# Substitutions in a nanobody against a Methanocella protein

The target is the dinitrogenase iron-molybdenum cofactor biosynthesis domain-containing protein from Methanocella.

Target sequence: MKICVPMKSTMVHNHFGKASEFMLLMVEESKVVSRETIKNPGREKGAVLELMPAHGVTHVISGGMGERVKGIMRERNIVVVTGALGSIDNAVERFLKGELKPVEAPCCGENLCGKK

Starting nanobody, numbered sequentially along the chain: QVQLVESGGGVVQAGGSLRLSCAASGSISSTATLAWYRQAPGNVRRLVAAIYLIGNYTNYEDSVRGRFTISRDNAENTVSLQMNSLKPEDTAIYYCNVVNYYAGSRGREESWGQGTQVTVSS

Predicted structure:
């Protein structure tokens, strides 16, 4: 499992796409085994979203995320958690303890988006 | 790799019920995602219900919410889908799905069953 968290210093950023940096946490058997920081490539549409599969990200924990971005994450089989607060380490620990619910899958980016 | 075998499909009248079962052989991690998907004729495979084992949260497609219940039996190593108030629109091949997550290059491993046909006659 590799978890991506948008950074505001050591804290979870409230806006996934606006963070200047992301922390990538490698998790094995519900324990963080390594951390690295990557830079946001900037405002180009889709640039940050291409980083996620390129780095093998499986999960994202953020304070907030737009619905279009959530749809793209689902298309790429990335589990998304929003509403995370506080330090990155605490938010990740809370998630691993089962205290943070993954967002429900929006229809956008799947065949379900065509159903009314 | 987890091997998955679905059972419990068949033909049922509208308003009826079926219980699908998925027997898993192999390890399901405590961080896995368990799911049922379905594929109607001429359509792509789509999610019906999921369990995220981290926290045991469930998600349902809107059209099945309140009618279908996904559950897991740890002792039996099975994932079930209880389907009530079946409609002709629920006619599809139903697939069991397990996603295990690992560190390093092993990463995300996804396993599928062969599928079981559910046919709901009006």
């Amino acid at each position: 499992m590799k978890i991506c968290v948008p950074m505001k210093s050591t804290m979870v950023h409230n806006h996934f796409g606006k963070a200047s940096e992301f922390m990538l946490l490698m998790v094995e058997e519900s324990k963080v085994v390594s951390r690295e920081t990557i830079k946001n490539p900037g405002r180009e549409k889709g640039a940050v979203l291409e980083l996620m599969p390129a780095h093998g990200v499986t999960h994202v924990i953020s304070g907030g995320m737009g619905e279009r971005v959530k749809g793209i994450m689902r298309e790429r089989n990335i589990v998304v958690v929003t509403g995370a607060l506080g330090s990155i380490d605490n938010a990740v620990e809370r998630f691993l303890k089962g205290e943070l619910k993954p967002v429900e899958a929006p229809c956008c980016g799947e065949n379900l988006c065509g159903k009314k | 790799q987890v091997q998955l075998v679905e059972s419990g499909g068949g033909v049922v009248q509208a308003g009826g019920s079926l219980r699908l079962s998925c027997a898993a052989s192999g390890s399901i991690s405590s961080t896995a995602t368990l799911a049922w998907y379905r594929q109607a004729p001429g359509n792509v495979r789509r999610l019906v219900a999921a369990i995220y084992l981290i926290g045991n949260y469930t998600n349902y497609e809107d059209s099945v919410r309140g009618r279908f219940t996904i559950s897991r039996d740890n002792a039996e190593n099975t994932v079930s889908l209880q389907m009530n108030s079946l409609k002709p629109e629920d006619t599809a091949i139903y697939y069991c799905n397990v996603v295990n997550y690992y560190a390093g290059s092993r990463g995300r491993e996804e396993s599928w069953g062969q599928g079981t046909q559910v046919t709901v006659s009006s």

All structures and outcomes here are computed, so read each binding effect as a prediction.

Step 1. The predicted effect of T33V and Y102L on binding, judged against the starting design, is an improvement. In CDR1, V33 grazes target V79, where threonine had no lasting contact. In CDR3, L102 only brushes target M1, giving up the tyrosine's backbone hydrogen bond, and binder D62 comes near the like-charged target E104. These contacts do not explain the gain. Both substitutions are carried forward.

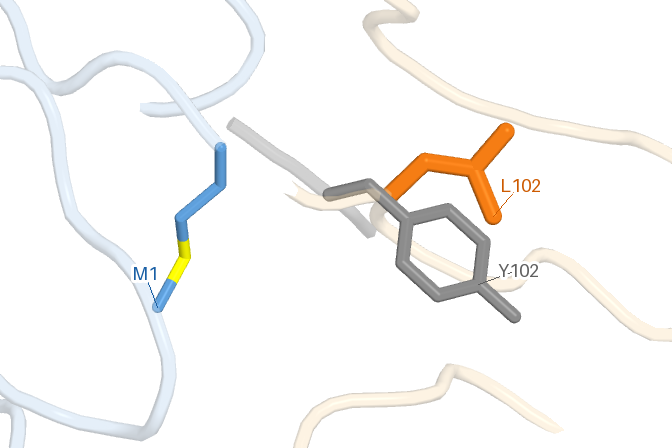
Y102L beside target M1, with the old side chain gray, the new one orange and the target residue blue. Throughout, dashed lines are the polar contacts of just the one model drawn; some don't hold up in repeat predictions, and the text doesn't count them.

Step 2. For the T31I and I54L variant, predicted binding is far weaker than that of the best design so far. T31 in CDR1 rests against target M1, while I54 in CDR2 fits against target M1, F95 and L96. The variant has no reliable placement. Both replacements are hydrophobic, so shape may matter on this nonpolar patch, but either could be responsible.

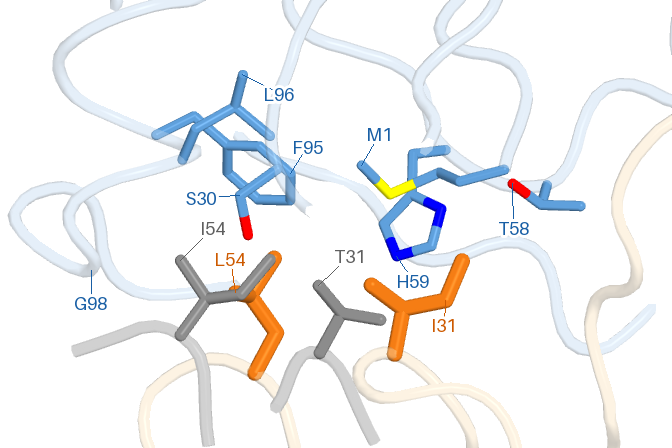
I54L and T31I, with target residues including M1, F95 and L96.

Step 3. With Y57D and N59Q, the binder is predicted to underperform the best design so far by a wide margin. In CDR2, Y57 lies along target G98, L100, K101 and P102 and hydrogen-bonds to the G98 backbone, while N59 meets target E104. No convincing complex emerges. Aspartate probably cannot cover the loop as tyrosine does, though the glutamine may contribute.

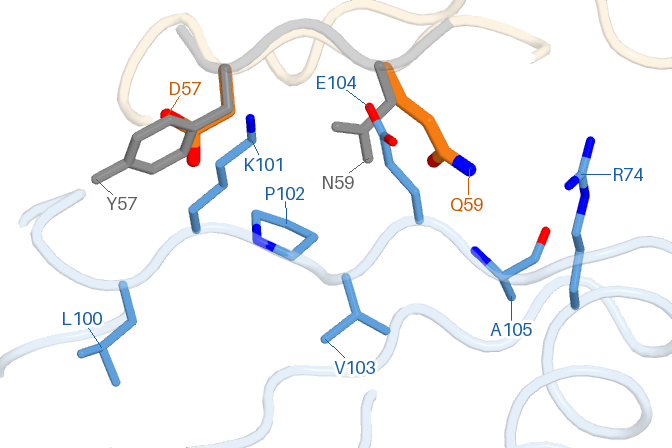
Y57D and N59Q overlaid on the earlier pose, near target L100, K101, P102 and E104.

Step 4. In the G55A and Y101L variant, the modelled association with the target is much weaker than in the best design so far. G55 in CDR2 only skims target G98, whereas Y101 in CDR3 sits against target M1, T58 and H59. The new contacts are uncertain. Leucine may fit the tyrosine's site poorly, or CDR2 may need glycine's backbone freedom.

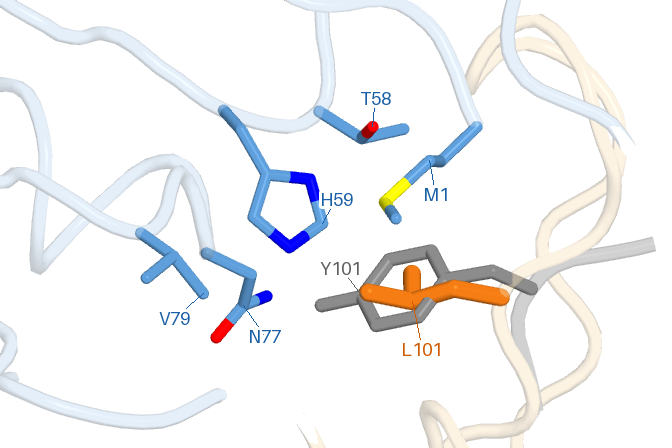
Y101L overlaid on the earlier pose, near target M1, T58 and H59.

Step 5. Y101R and R108L render the binder far less potent in predicted binding. These CDR3 substitutions remove the ring lying against target M1, T58 and H59 and the arginine leaning on target N77. Net charge is unchanged, which suggests a problem of local fit or charge placement, but there is no dependable pose to check this against.

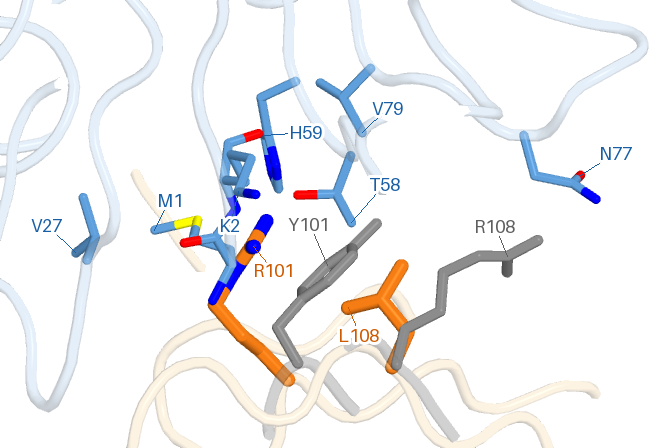
Y101R and R108L overlaid on the earlier pose, near target M1, T58, H59 and N77.

Step 6. With N59R and Y101L, modelled binding drops sharply from the best design so far. Arginine at binder position 59 could in principle pair with target E104, which the asparagine touches, but the variant cannot be placed with confidence. Y101L is shared with step 4, making the lost tyrosine a plausible cause, although neither step isolates it.

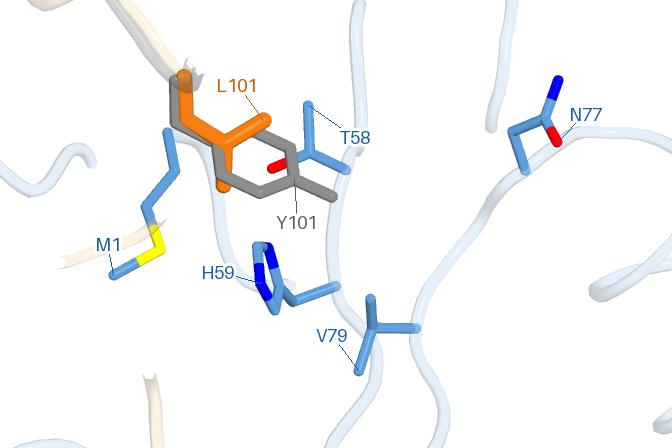
Y101L superimposed on the earlier pose, with target M1, T58, H59, N77 and V79.

Step 7. The computed effect of N59Y and A103P, judged against the best design so far, is an improvement in binding. Where N59 met only target E104, Y59 spreads over K101, E104 and A105 and hydrogen-bonds to the P102 backbone. A broad ring with a polar tip seems well suited to this loop. In CDR3, P103 keeps alanine's contact with target E28 and may stiffen the backbone.

The whole pose also shifts. Binder S30 gains a hydrogen bond to target S30, binder V33 settles on target P106, and binder Y37 bonds to the backbone of target C108. Target E104 loses both its salt bridge with binder R65 and its unfavorable approach to binder D62. The gain cannot be assigned to either substitution, and both are kept.

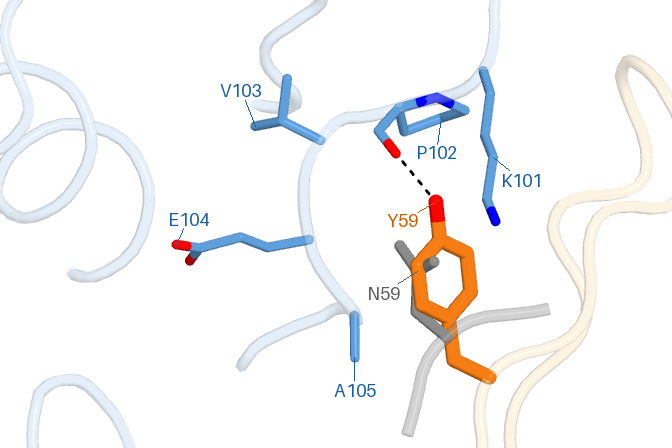
N59Y with target K101, P102, V103, E104 and A105.

Step 8. For the V99I and E110D variant, predicted binding is stronger than that of the best design so far. These CDR3 positions trade roles at target C108: the larger I99 presses against a cysteine that valine only grazed, while the shorter D110 draws back. A hydrocarbon neighbor plausibly suits cysteine better than a carboxylate does. Binder S105 and R108 also gain hydrogen bonds, to target K2 and the N77 backbone respectively. Binder Y37 loses its bond to target C108, and binder I54 its packing against target M1. Both substitutions are carried forward.

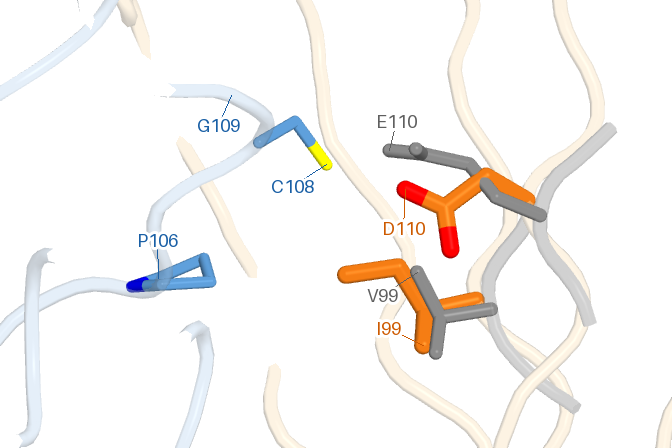
E110D and V99I with target P106, C108 and G109.

Step 9. Y52F and Y59L render the binder much less potent in predicted binding. In CDR2, F52 still covers target P102, A105 and P106, but loses V79 and the hydrogen bond to the E104 backbone. L59 keeps target E104 and A105, but loses K101 and the bond to the P102 backbone. Binder L47 and A50 also leave target P106, although binder I99 reaches it and I54 regains target M1. With much packing retained, the missing tyrosine hydroxyls are a likely explanation.

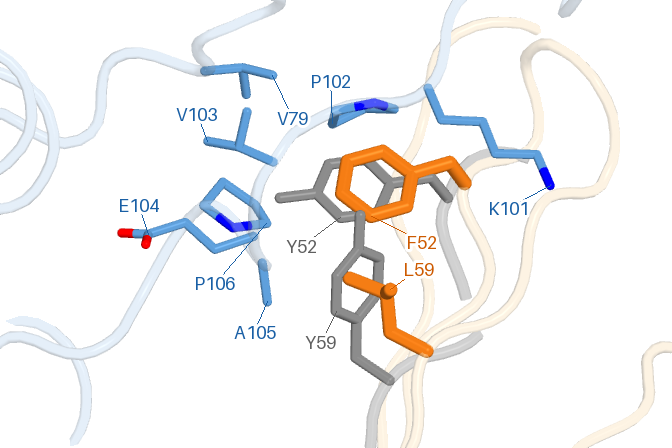
Y52F and Y59L with target V79 and the stretch from K101 to P106.

Step 10. With I99T and Y101E, modelled binding falls far below the best design so far. Threonine shrinks the side chain that meets target C108 and makes it polar, while glutamate puts a charge where a ring met target M1, T58 and H59. Either could undermine CDR3 packing, but the resulting pose is too uncertain to tell.

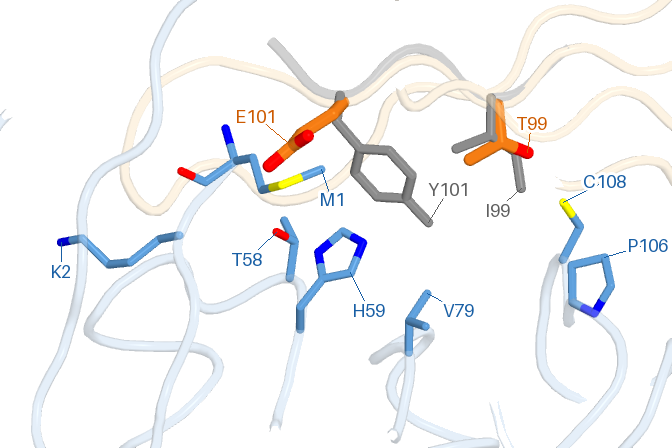
Y101E and I99T overlaid on the earlier pose, near target M1, T58, H59 and C108.

Step 11. With Y52K and Y101F, the binder is expected to greatly underperform the best design so far. Lysine is a poor mimic of binder Y52, which contacts target V79, P102, A105 and P106 and bonds to the E104 backbone. Y101F removes only a hydroxyl, but with no trustworthy pose and no separate test, it cannot be assumed harmless.

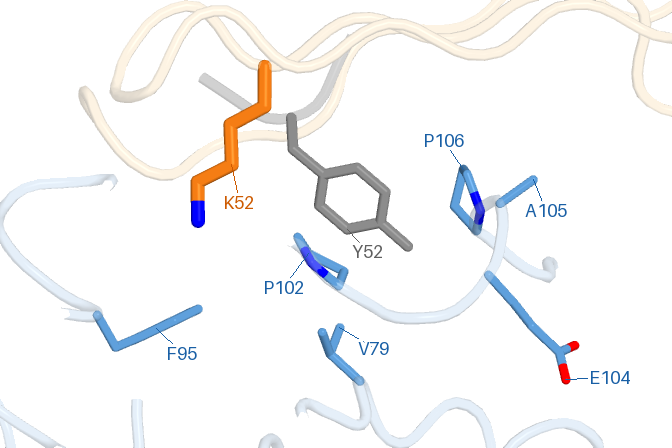
Y52K overlaid on the earlier pose, near target V79, P102, E104, A105 and P106.

Step 12. In the I54V and Y59N variant, the computed association is far weaker than in the best design so far. Valine shortens the side chain reaching target F95 and L96, and asparagine takes away the tyrosine bonded to the target P102 backbone. No clear binding mode remains. This is consistent with Y59 helping in step 7, though trimming I54 could also be costly.

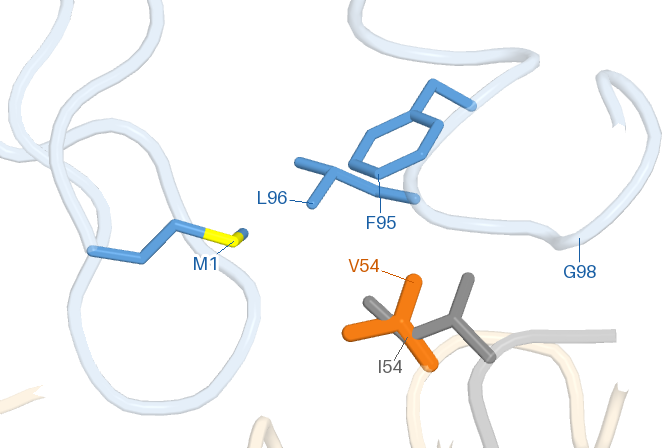
I54V with target M1, F95, L96 and G98.

Step 13. Y57R and S105V render the binder far less potent at binding, as modelled. Flexible arginine may not reproduce the fit of binder Y57 along target G98, L100, K101 and P102. In CDR3, valine lacks the hydroxyl with which S105 presumably bonds to target K2. The variant's placement is unresolved, so both explanations remain open.

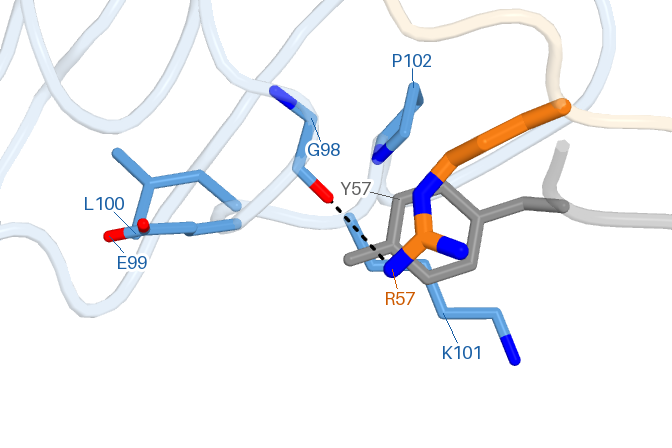
Y57R with target G98, E99, L100, K101 and P102.

Step 14. With Y52W and L102F, predicted binding drops steeply from the best design so far. Like F52 earlier, W52 retains target P102, A105 and P106 but loses V79 and the E104 backbone bond. Binder Y59 loses its hold on target K101, P102 and E104, perhaps displaced by the larger ring. F102 only brushes target M1, with which L102 has by now formed a backbone hydrogen bond. New packing by binder Y101 on target V79, and by binder P103 on target M26, apparently does not compensate.

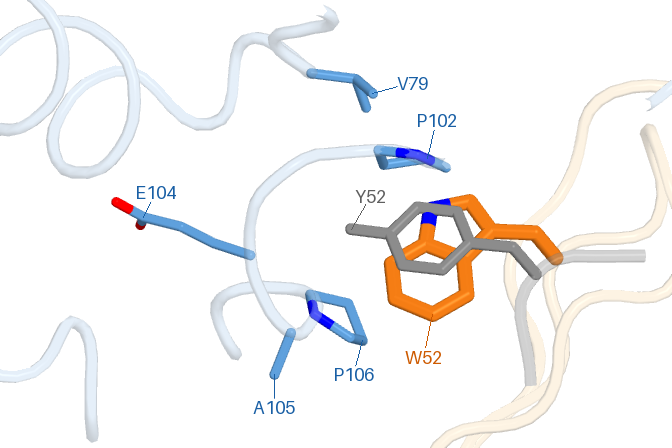
Y52W with target V79, P102, E104, A105 and P106.

Step 15. The predicted effect of Y57R and G104R, judged against the best design so far, is a large reduction in binding. Binder Y57 is again lost from the target loop around G98. In CDR3, G104 makes main-chain hydrogen bonds with target M1 and V27, a close approach that may leave no room for arginine. Without a credible pose, neither explanation can be confirmed.

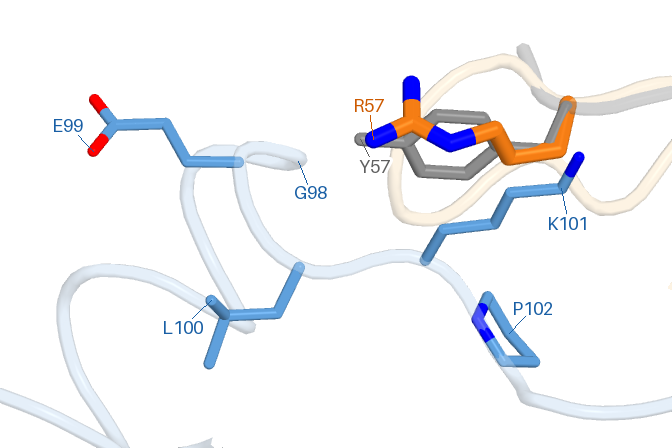
Y57R overlaid on the earlier pose, along target G98 to P102.

Step 16. For the Y57F and N97D variant, computed binding is much weaker than that of the best design so far. F57 keeps the ring but lacks the hydroxyl that probably bonds to the target G98 backbone. D97 adds a charge at a CDR3 position that scarcely reaches target C108. The complex is poorly defined, so a ring alone may be insufficient at 57, or the aspartate may be disruptive.

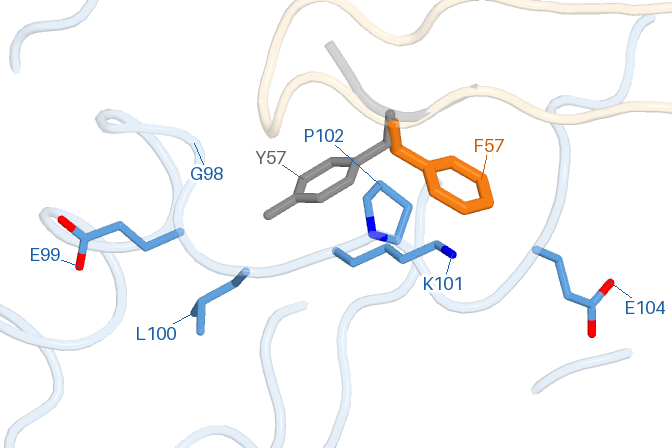
Y57F overlaid on the earlier pose, near target G98, L100, K101 and P102.

The best design overall comes from step 8. It carries T33V, N59Y, V99I, Y102L, A103P and E110D, and is predicted to bind far better than the starting nanobody, with a confidently modelled interface.

Final sequence: QVQLVESGGGVVQAGGSLRLSCAASGSISSTAVLAWYRQAPGNVRRLVAAIYLIGNYTYYEDSVRGRFTISRDNAENTVSLQMNSLKPEDTAIYYCNVINYLPGSRGREDSWGQGTQVTVSS

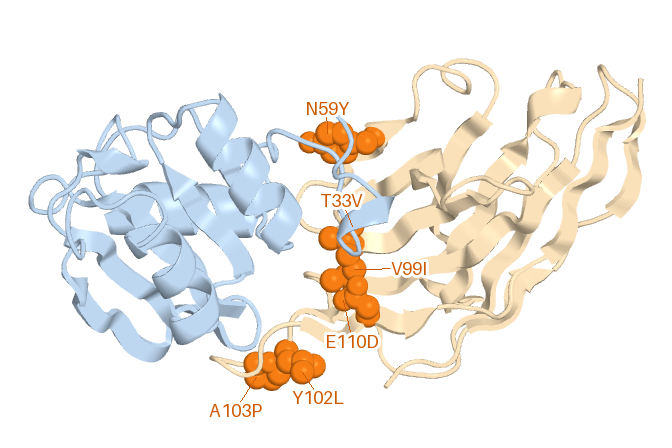
The whole final complex, with the target pale blue, the binder pale orange and the side chains that differ from the start as orange spheres.

The predictions favor a binder that covers the target loop from G98 to P106 with rings that can also hydrogen-bond. Binder Y52, Y57 and Y59 do this, bonding to the backbones of target E104, G98 and P102 respectively. Nonpolar side chains complete the surface: binder I54 against target F95 and L96, binder V33, L47 and A50 around target P106, and binder I99 and W112 against target C108.

Near the target's N-terminus, the favored CDR3 keeps Y101 against target M1, T58 and H59, and P103 against target E28. Its main chain at L102 and G104 bonds to target M1, while the polar S105 and R108 reach target K2 and N77.

The predictions argue against stripping the tyrosine hydroxyls, exchanging those rings for charged or aliphatic side chains, enlarging binder positions 52 or 104, and reshaping binder I54. Because every substitution comes paired with another, these cautions are inferences, best supported where different pairs point the same way, as at binder Y52, Y57 and Y101.